Reading a minibinder interface on an NTF2 family protein

The target is a nuclear transport factor 2 family protein from Ilumatobacter sp.: MAGDAHDTITRFWEIQDRGDYAPLADLFADDAQVVDPVYGTFTGGEAIAGFFTMMNTEMAKVGATFRLVDLAGDDEAAWAQWEVTTTDGRPPRQGVGVYRVSNGRLTYYKDYMNA

The starting binder is: MDLYDKYKDKKEEKKKLIKEKKKIEKEVKEDEEEAIKKGIGYDDPEFNKKLEKKMNKFFKILKKLEKLN

Predicted complex (target, then binder):
């Protein structure tokens, strides 16, 4: 049975697949937090919007494409296994995003990526 | 070893790895549920360290599964 976090992350990946990161910020609560393994921690709606706008620029530099491999979740938390490929000759990298949702909005999002 | 034995061994190893993968997913979910009850975020040092260990195990399993395909 699906839940709020599962459904929210399904939308997250649908929006991301359109090729523009900036709208992802709209899924987050005003007091949410994003933790990125490369760029650090972003707290609050303004910082998170800046992060996703920056992601458009940074991912374009390396021709990055993210592919959703697996998605699991319930009402409160979700998990997305993904793979990123780039056009700069690097091998594909695998990752996991962990997410928390409250009142239909993302409150936490943390990405992990292997070496 | 003949082809049937290789197929059977590969199938059994894959099944074991998928079971281990699902166990880690469940453990992470339980850790997150506990953290939510305590108001603890992903940047909490002790929670972060715990998740890092489980993510490392998870990624090792993914690598092994990839080699079996």
């Amino acid at each position: 049975m699906a839940g709020d976090a599962h459904d929210t992350i399904t939308r997250f990946w649908e929006i991301q697949d359109r090729g523009d990161y900036a709208p992802l910020a709209d899924l987050f609560a005003d007091d949410a937090q994003v933790v990125d393994p490369v760029y650090g921690t972003f707290t609050g709606g303004e910082a998170i919007a800046g992060f996703f706008t920056m992601m458009n620029t940074e991912m374009a530099k390396v021709g990055a494409t993210f592919r959703l491999v697996d998605l699991a979740g319930d009402d409160e938390a979700a998990w997305a296994q993904w793979e990123v490929t780039t056009t700069d000759g690097r091998p594909p990298r695998q990752g996991v995003g962990v997410y928390r949702v409250s009142n239909g909005r993302l409150t936490y999002y943390k990405d992990y990526m292997n070496a | 070893m003949d082809l049937y034995d290789k197929y059977k061994d590969k199938k059994e190893e894959k099944k074991k790895l998928i079971k281990e993968k699902k166990k880690i997913e469940k453990e992470v979910k339980e850790d997150e549920e506990e953290a939510i009850k305590k108001g603890i975020g992903y940047d909490d040092p002790e929670f972060n360290k715990k998740l890092e260990k489980k993510m490392n195990k998870f990624f090792k399993i993914l690598k092994k599964l990839e080699k079996l395909n």

The site is a face of the target's sheet, where W79, V96, V98 and Y112 are bordered by acidic D70 and D74 and basic R100 and K110. The binder covers it with two helices and their connecting loop. Below, Q33 and all residues numbered 70 or higher are the target's, and the rest are the binder's. Every structure and effect on binding here is computed, and nothing is measured.

What happens when the starting design, our first running best, takes E32T, I36V, L51F and E52K? I36 rests on the target's R100 and L51 on Y112, while E32 and E52 only graze the surface. The mutant is predicted to bind more weakly. It has no reliable pose, so there are no new contacts to interpret.

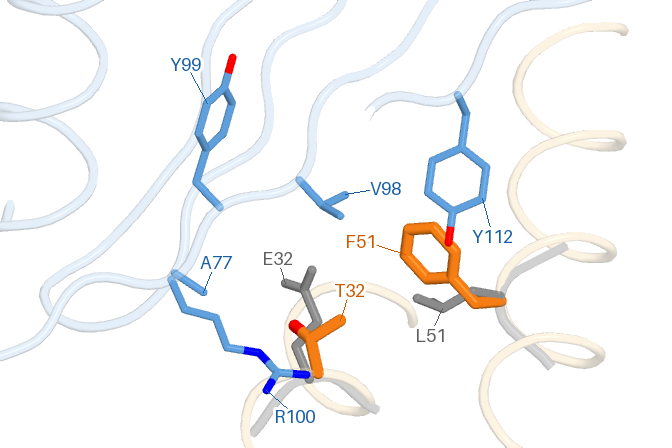
E32T and L51F, laid onto the earlier pose near target V98, R100 and Y112, with old side chains gray, new ones orange and target residues blue. In every panel, a dashed line is a polar contact in that particular model; some don't hold up in repeat predictions, and the text doesn't count them.

What does L51R do alone, replacing the leucine against Y112? The modelled interaction gets weaker, again without a dependable pose. A long, charged side chain probably suits this nonpolar spot poorly.

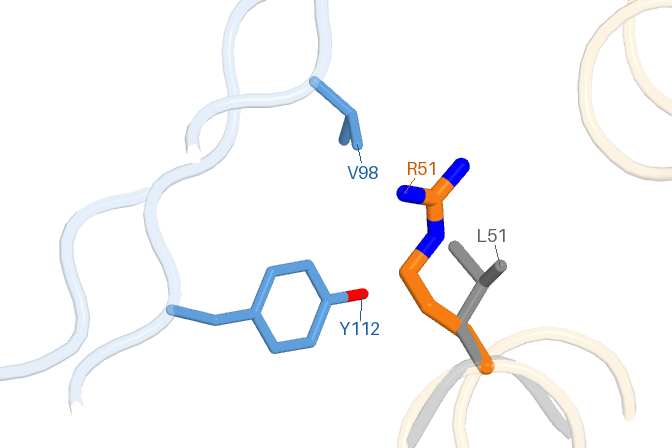
L51R, laid onto the earlier pose beside target V98 and Y112.

How do E32L, E52M and F59Y fare together? Both glutamates are peripheral, whereas F59 lies against target G95, V96, Y112, M113 and N114. Predicted binding weakens. The pose is too uncertain to show which change is responsible.

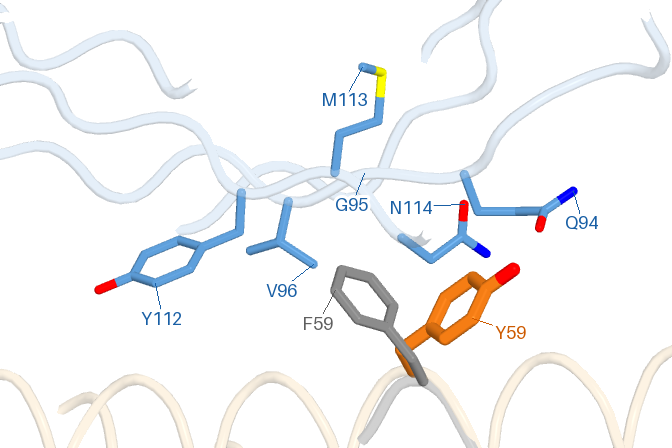
F59Y, laid onto the earlier pose near target V96, Y112 and N114.

What follows from E33K, where the binder's glutamate sits close to the target's D74? The modelled interaction gets far stronger, and this mutant becomes the running best. K33 forms a salt bridge with D74, and nearby I36 gains contact with E76. The likely reason is that attraction replaces repulsion at this acidic loop.

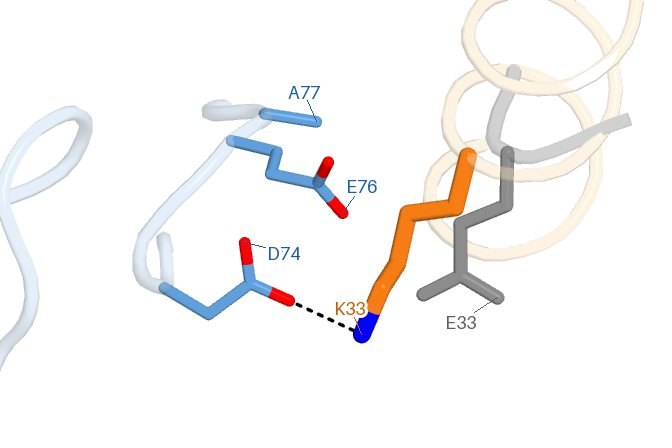
E33K with target D74, E76 and A77.

What about V28I, K29Q and L51Q? V28 packs against W79, K29 now only brushes D74 and A77, and L51 rests on Y112. Together they are predicted to weaken binding. Q29 hydrogen-bonds to the backbone of A77 and reaches W79, but I28 and M55 no longer pack on W79, Q51 hardly meets Y112, and K22 loses its salt bridge to D70. The lost nonpolar packing may outweigh the new bond.

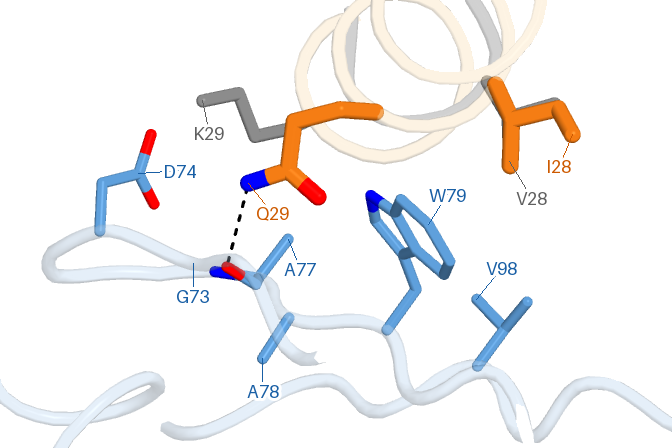
K29Q and V28I near target A77, W79 and V98.

How does A35S play out, at an alanine that just grazes R100? The modelled interaction weakens. S35 gains a hydrogen bond to R100, while E32 stops packing against that arginine. An exposed hydrogen bond competes with water and may earn little, and serine is also less favorable in a helix than alanine.

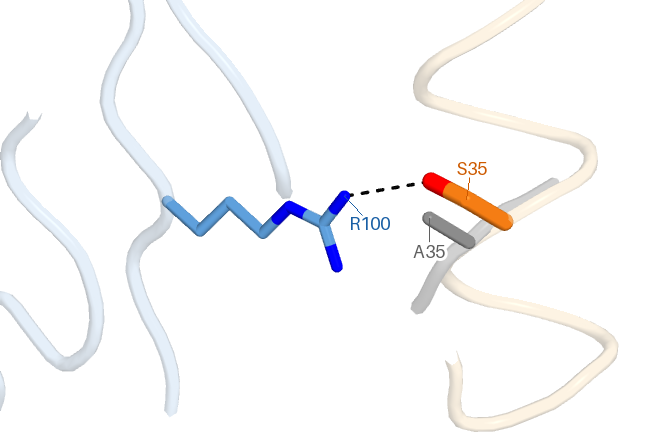
A35S beside target R100.

What comes of K29M, F58I and F59L? K29 makes little contact, F58 covers W79, Q81 and V96, and F59 lies on G95, V96 and Y112 through N114. The set is predicted to strengthen binding and is carried forward. M29 packs on A77, A78 and W79, I58 keeps W79, and L59 retains the old partners while adding a backbone hydrogen bond to N114. L51, E52 and M55 gain packing on V98, Y112 and G97 respectively, suggesting that the second helix sits more snugly.

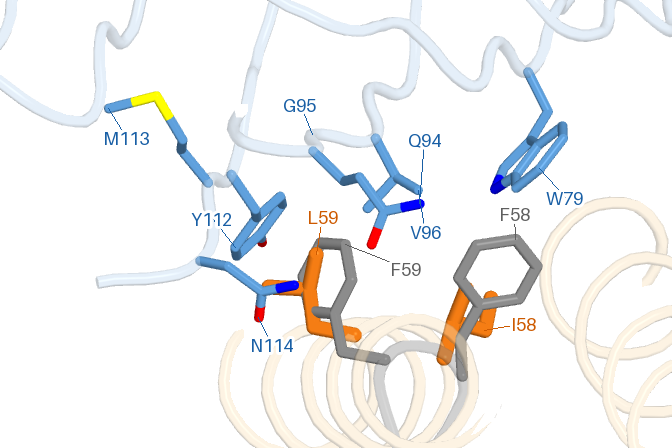
F59L and F58I near target W79, V96, Y112 and N114.

What if L59F alone restores the phenylalanine at that patch around V96 and N114? Binding is predicted to weaken. F59 touches the same residues, but the backbone bond goes, as does the packing just gained by L51, E52 and M55. Leucine probably lets the helix settle in a way the bulkier ring does not.

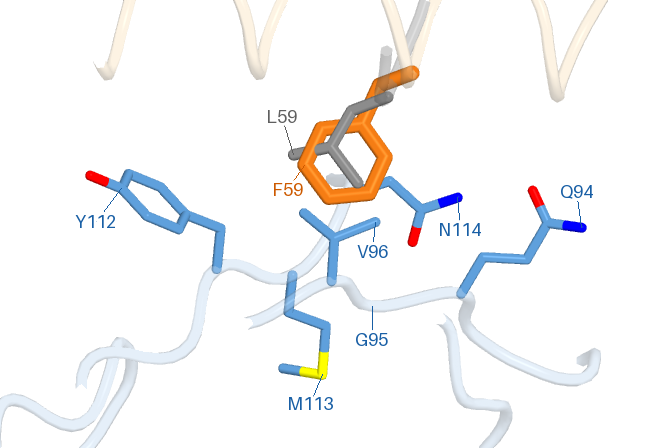
L59F with target G95, V96, Y112 and N114.

What is the effect of K22A, at a lysine paired with D70? The modelled interaction stays about the same, and the running best is retained. A22 has no lasting contact with the target, so the salt bridge seems to contribute little, perhaps because water screens it.

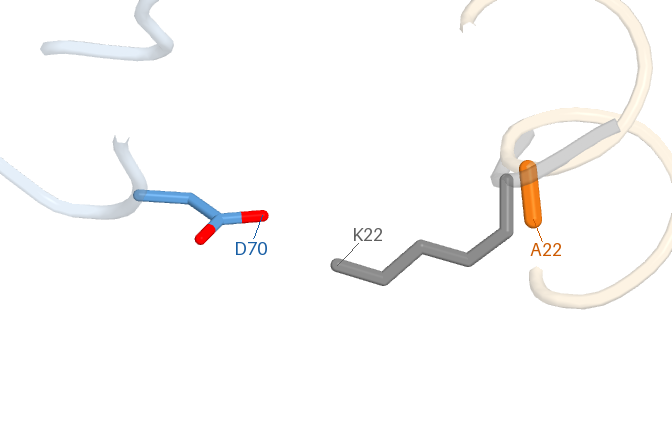
K22A beside target D70.

What does E52D do to a glutamate that now forms a salt bridge with K110 and both packs against and hydrogen-bonds to Y112? The modelled interaction gets stronger, giving a new running best. D52 makes the same contacts, so these do not explain the gain. Possibly the shorter side chain gives up less freedom in making them.

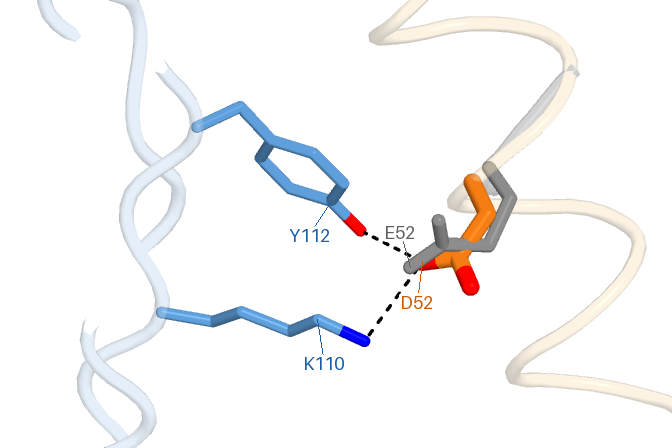
E52D with target K110 and Y112.

Where do A35N, I40T, Y42L and I58W lead? A35 grazes R100, the I40 backbone bonds to it, Y42 spans V98, R100, Y108 and K110, and I58 now only skims W79 and V96. The predicted result is weaker binding. N35 hydrogen-bonds to R100, T40 keeps the backbone bond, and L42 retains only Y108 and K110. W58 reaches Q81 and V96, but M55 leaves G97. The large ring may unseat the helix, though its effect is not isolated.

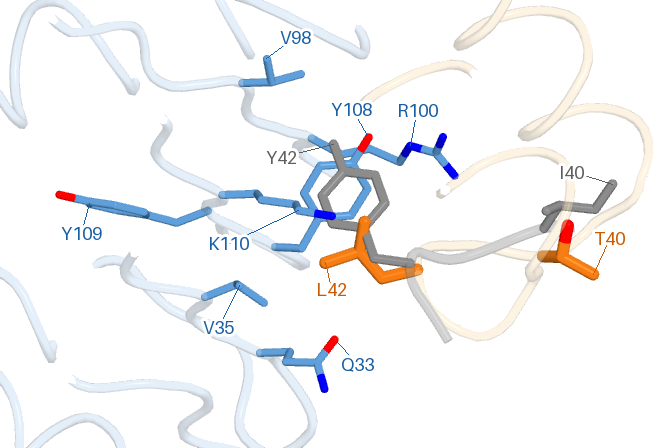
Y42L and I40T near target R100, Y108 and K110.

How does the binder respond to M29Y, E32Y, Y42N and K63N? M29 lies on A77, A78 and W79, E32 now pairs with R100, Y42 spans V98, R100, Y108 and K110, and K63 touches N114. The modelled interaction gets far weaker. Y29 trades its patch for a hydrogen bond to D74, Y32 packs without the salt bridge, and N42 and N63 bond to R100 and N114 respectively. L59 loses its backbone bond. Leaving the W79 patch is one plausible cost among several.

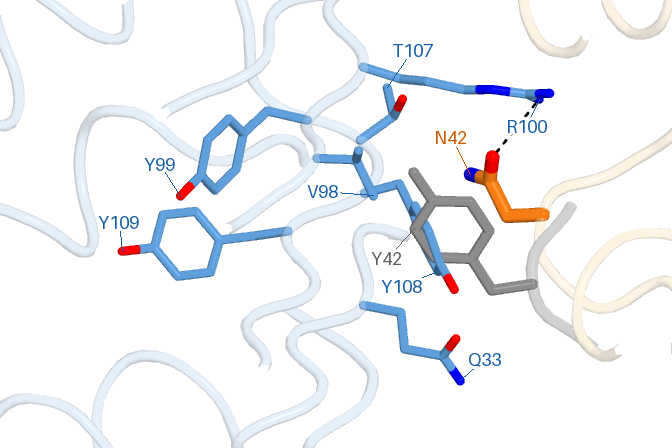
Y42N near target V98, R100 and Y108.

What happens with L59F, L62V and K63R? L59 occupies its patch beside V96, L62 touches Q81 and Q94, and K63 rests on N114. Predicted binding falls sharply. V62 and R63 keep their partners, while F59 shifts from V96 toward Q94 and loses the backbone bond. This agrees with the earlier penalty for L59F, but the contacts do not explain why the drop is larger.

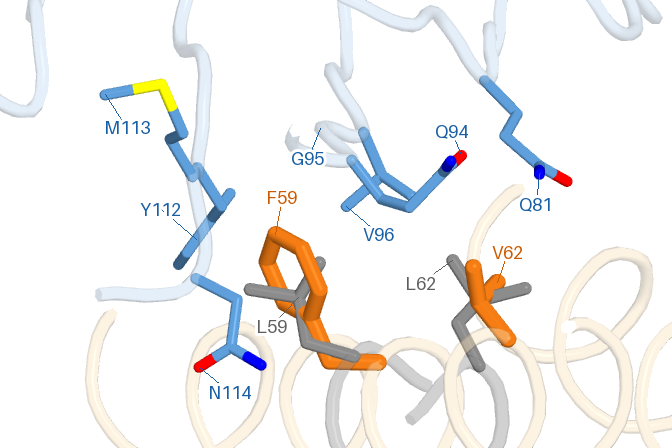
L59F and L62V near target Q81, Q94 and N114.

What about E25A, M29I, E32A and Y42A? E25 touches W79 near the like-charged D70, M29 covers A77 through W79, E32 pairs with R100, and Y42 makes its broad contact around Y108. The modelled interaction strengthens, and all four changes enter the running best. A25 keeps W79, I29 adds A72, A32 barely reaches the target, and A42 makes a backbone hydrogen bond to target Q33. K21 and V28 pack on W79 and K21 pairs with D70, although the bonds from N48 to K110 and L59 to N114 go. Less repulsion and a closer fit around W79 may explain the gain, but no single change can be credited.

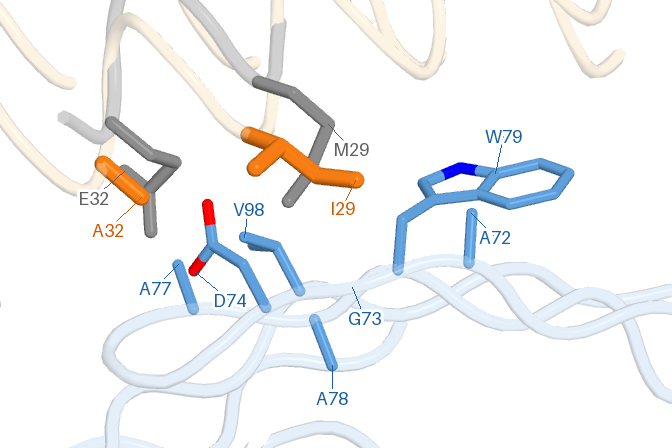
M29I and E32A near target A72, A77, W79 and V98.

How do A25I, F47Y, L59I and E66Y compare? A25 sits on W79 and L59 on its usual patch, while F47 brushes R100 and E66 brushes P92 and Q94. This mutant is predicted to weaken binding. Y47 packs on R100 and Y108, and Y66 finds no steady partner. I25 keeps W79, but K21 and V28 lose it, and I59 loses G95 and M113. Crowding at 25 or a poorer fit at 59 could be responsible.

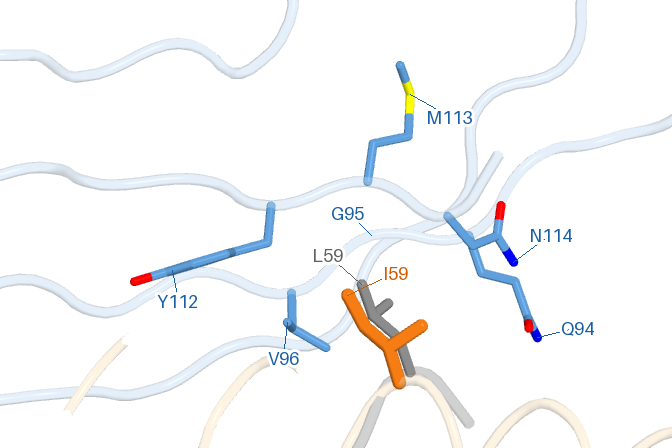
L59I with target G95, V96, Y112 and M113.

What results from K22V, K33R, A42V and L59V? K22 pairs with D70, K33 with D74, A42 bonds to target Q33, and L59 spans G95, V96 and Y112 through N114. The modelled interaction gets much weaker. V22 loses a salt bridge that earlier seemed dispensable, R33 keeps its own, and V42 touches Q33 and Y108 without the backbone bond. V59 reaches only N114, while L51 leaves Y112 and V28 leaves W79. Valine may be too short at 59, though the other changes could contribute.

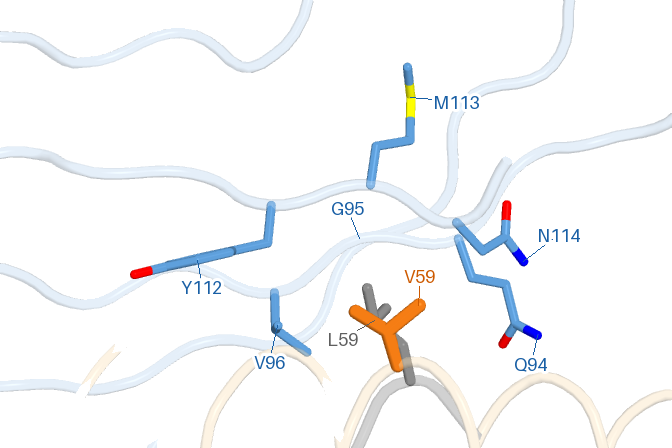
L59V with target V96, Y112 and N114.

The best design overall carries E25A, K29I, E32A, E33K, Y42A, E52D, F58I and F59L. It has a confidently modelled interface and is predicted to bind far more strongly than the start. Its sequence is: MDLYDKYKDKKEEKKKLIKEKKKIAKEVIEDAKEAIKKGIGADDPEFNKKLDKKMNKILKILKKLEKLN

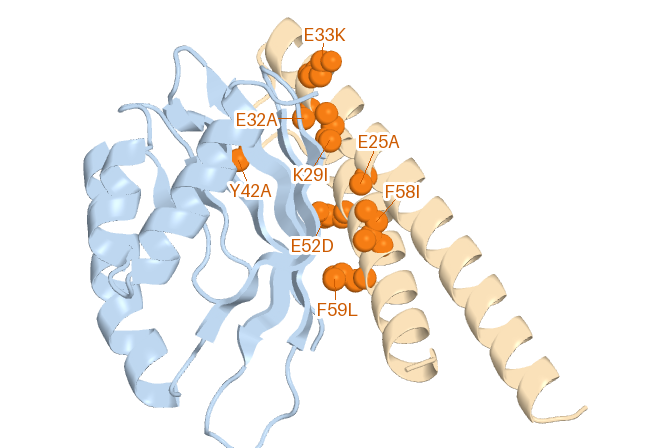
The whole final complex, with the target pale blue, the binder pale orange and side chains that differ from the start as orange spheres.

On this target, the predictions favor an aliphatic core with matched charges at its edges. Binder A25, V28, I29 and I58 surround W79, while L51, M55 and L59 cover V96, V98 and Y112. The clearest preferences, each tested alone, are lysine over glutamate at 33 facing D74, aspartate over glutamate at 52 facing K110 and Y112, leucine over phenylalanine at 59, and leucine over arginine at 51. Alanine is accommodated at 32 and 42, and the salt bridge from 22 appears optional.

The predictions argue against an acid at 33 and against adding serine at 35 for a hydrogen bond to R100. With less certainty, because these changes came in groups, they also disfavor glutamine or phenylalanine at 51, glutamine or tyrosine at 29, tryptophan at 58, and tyrosine, isoleucine or valine at 59.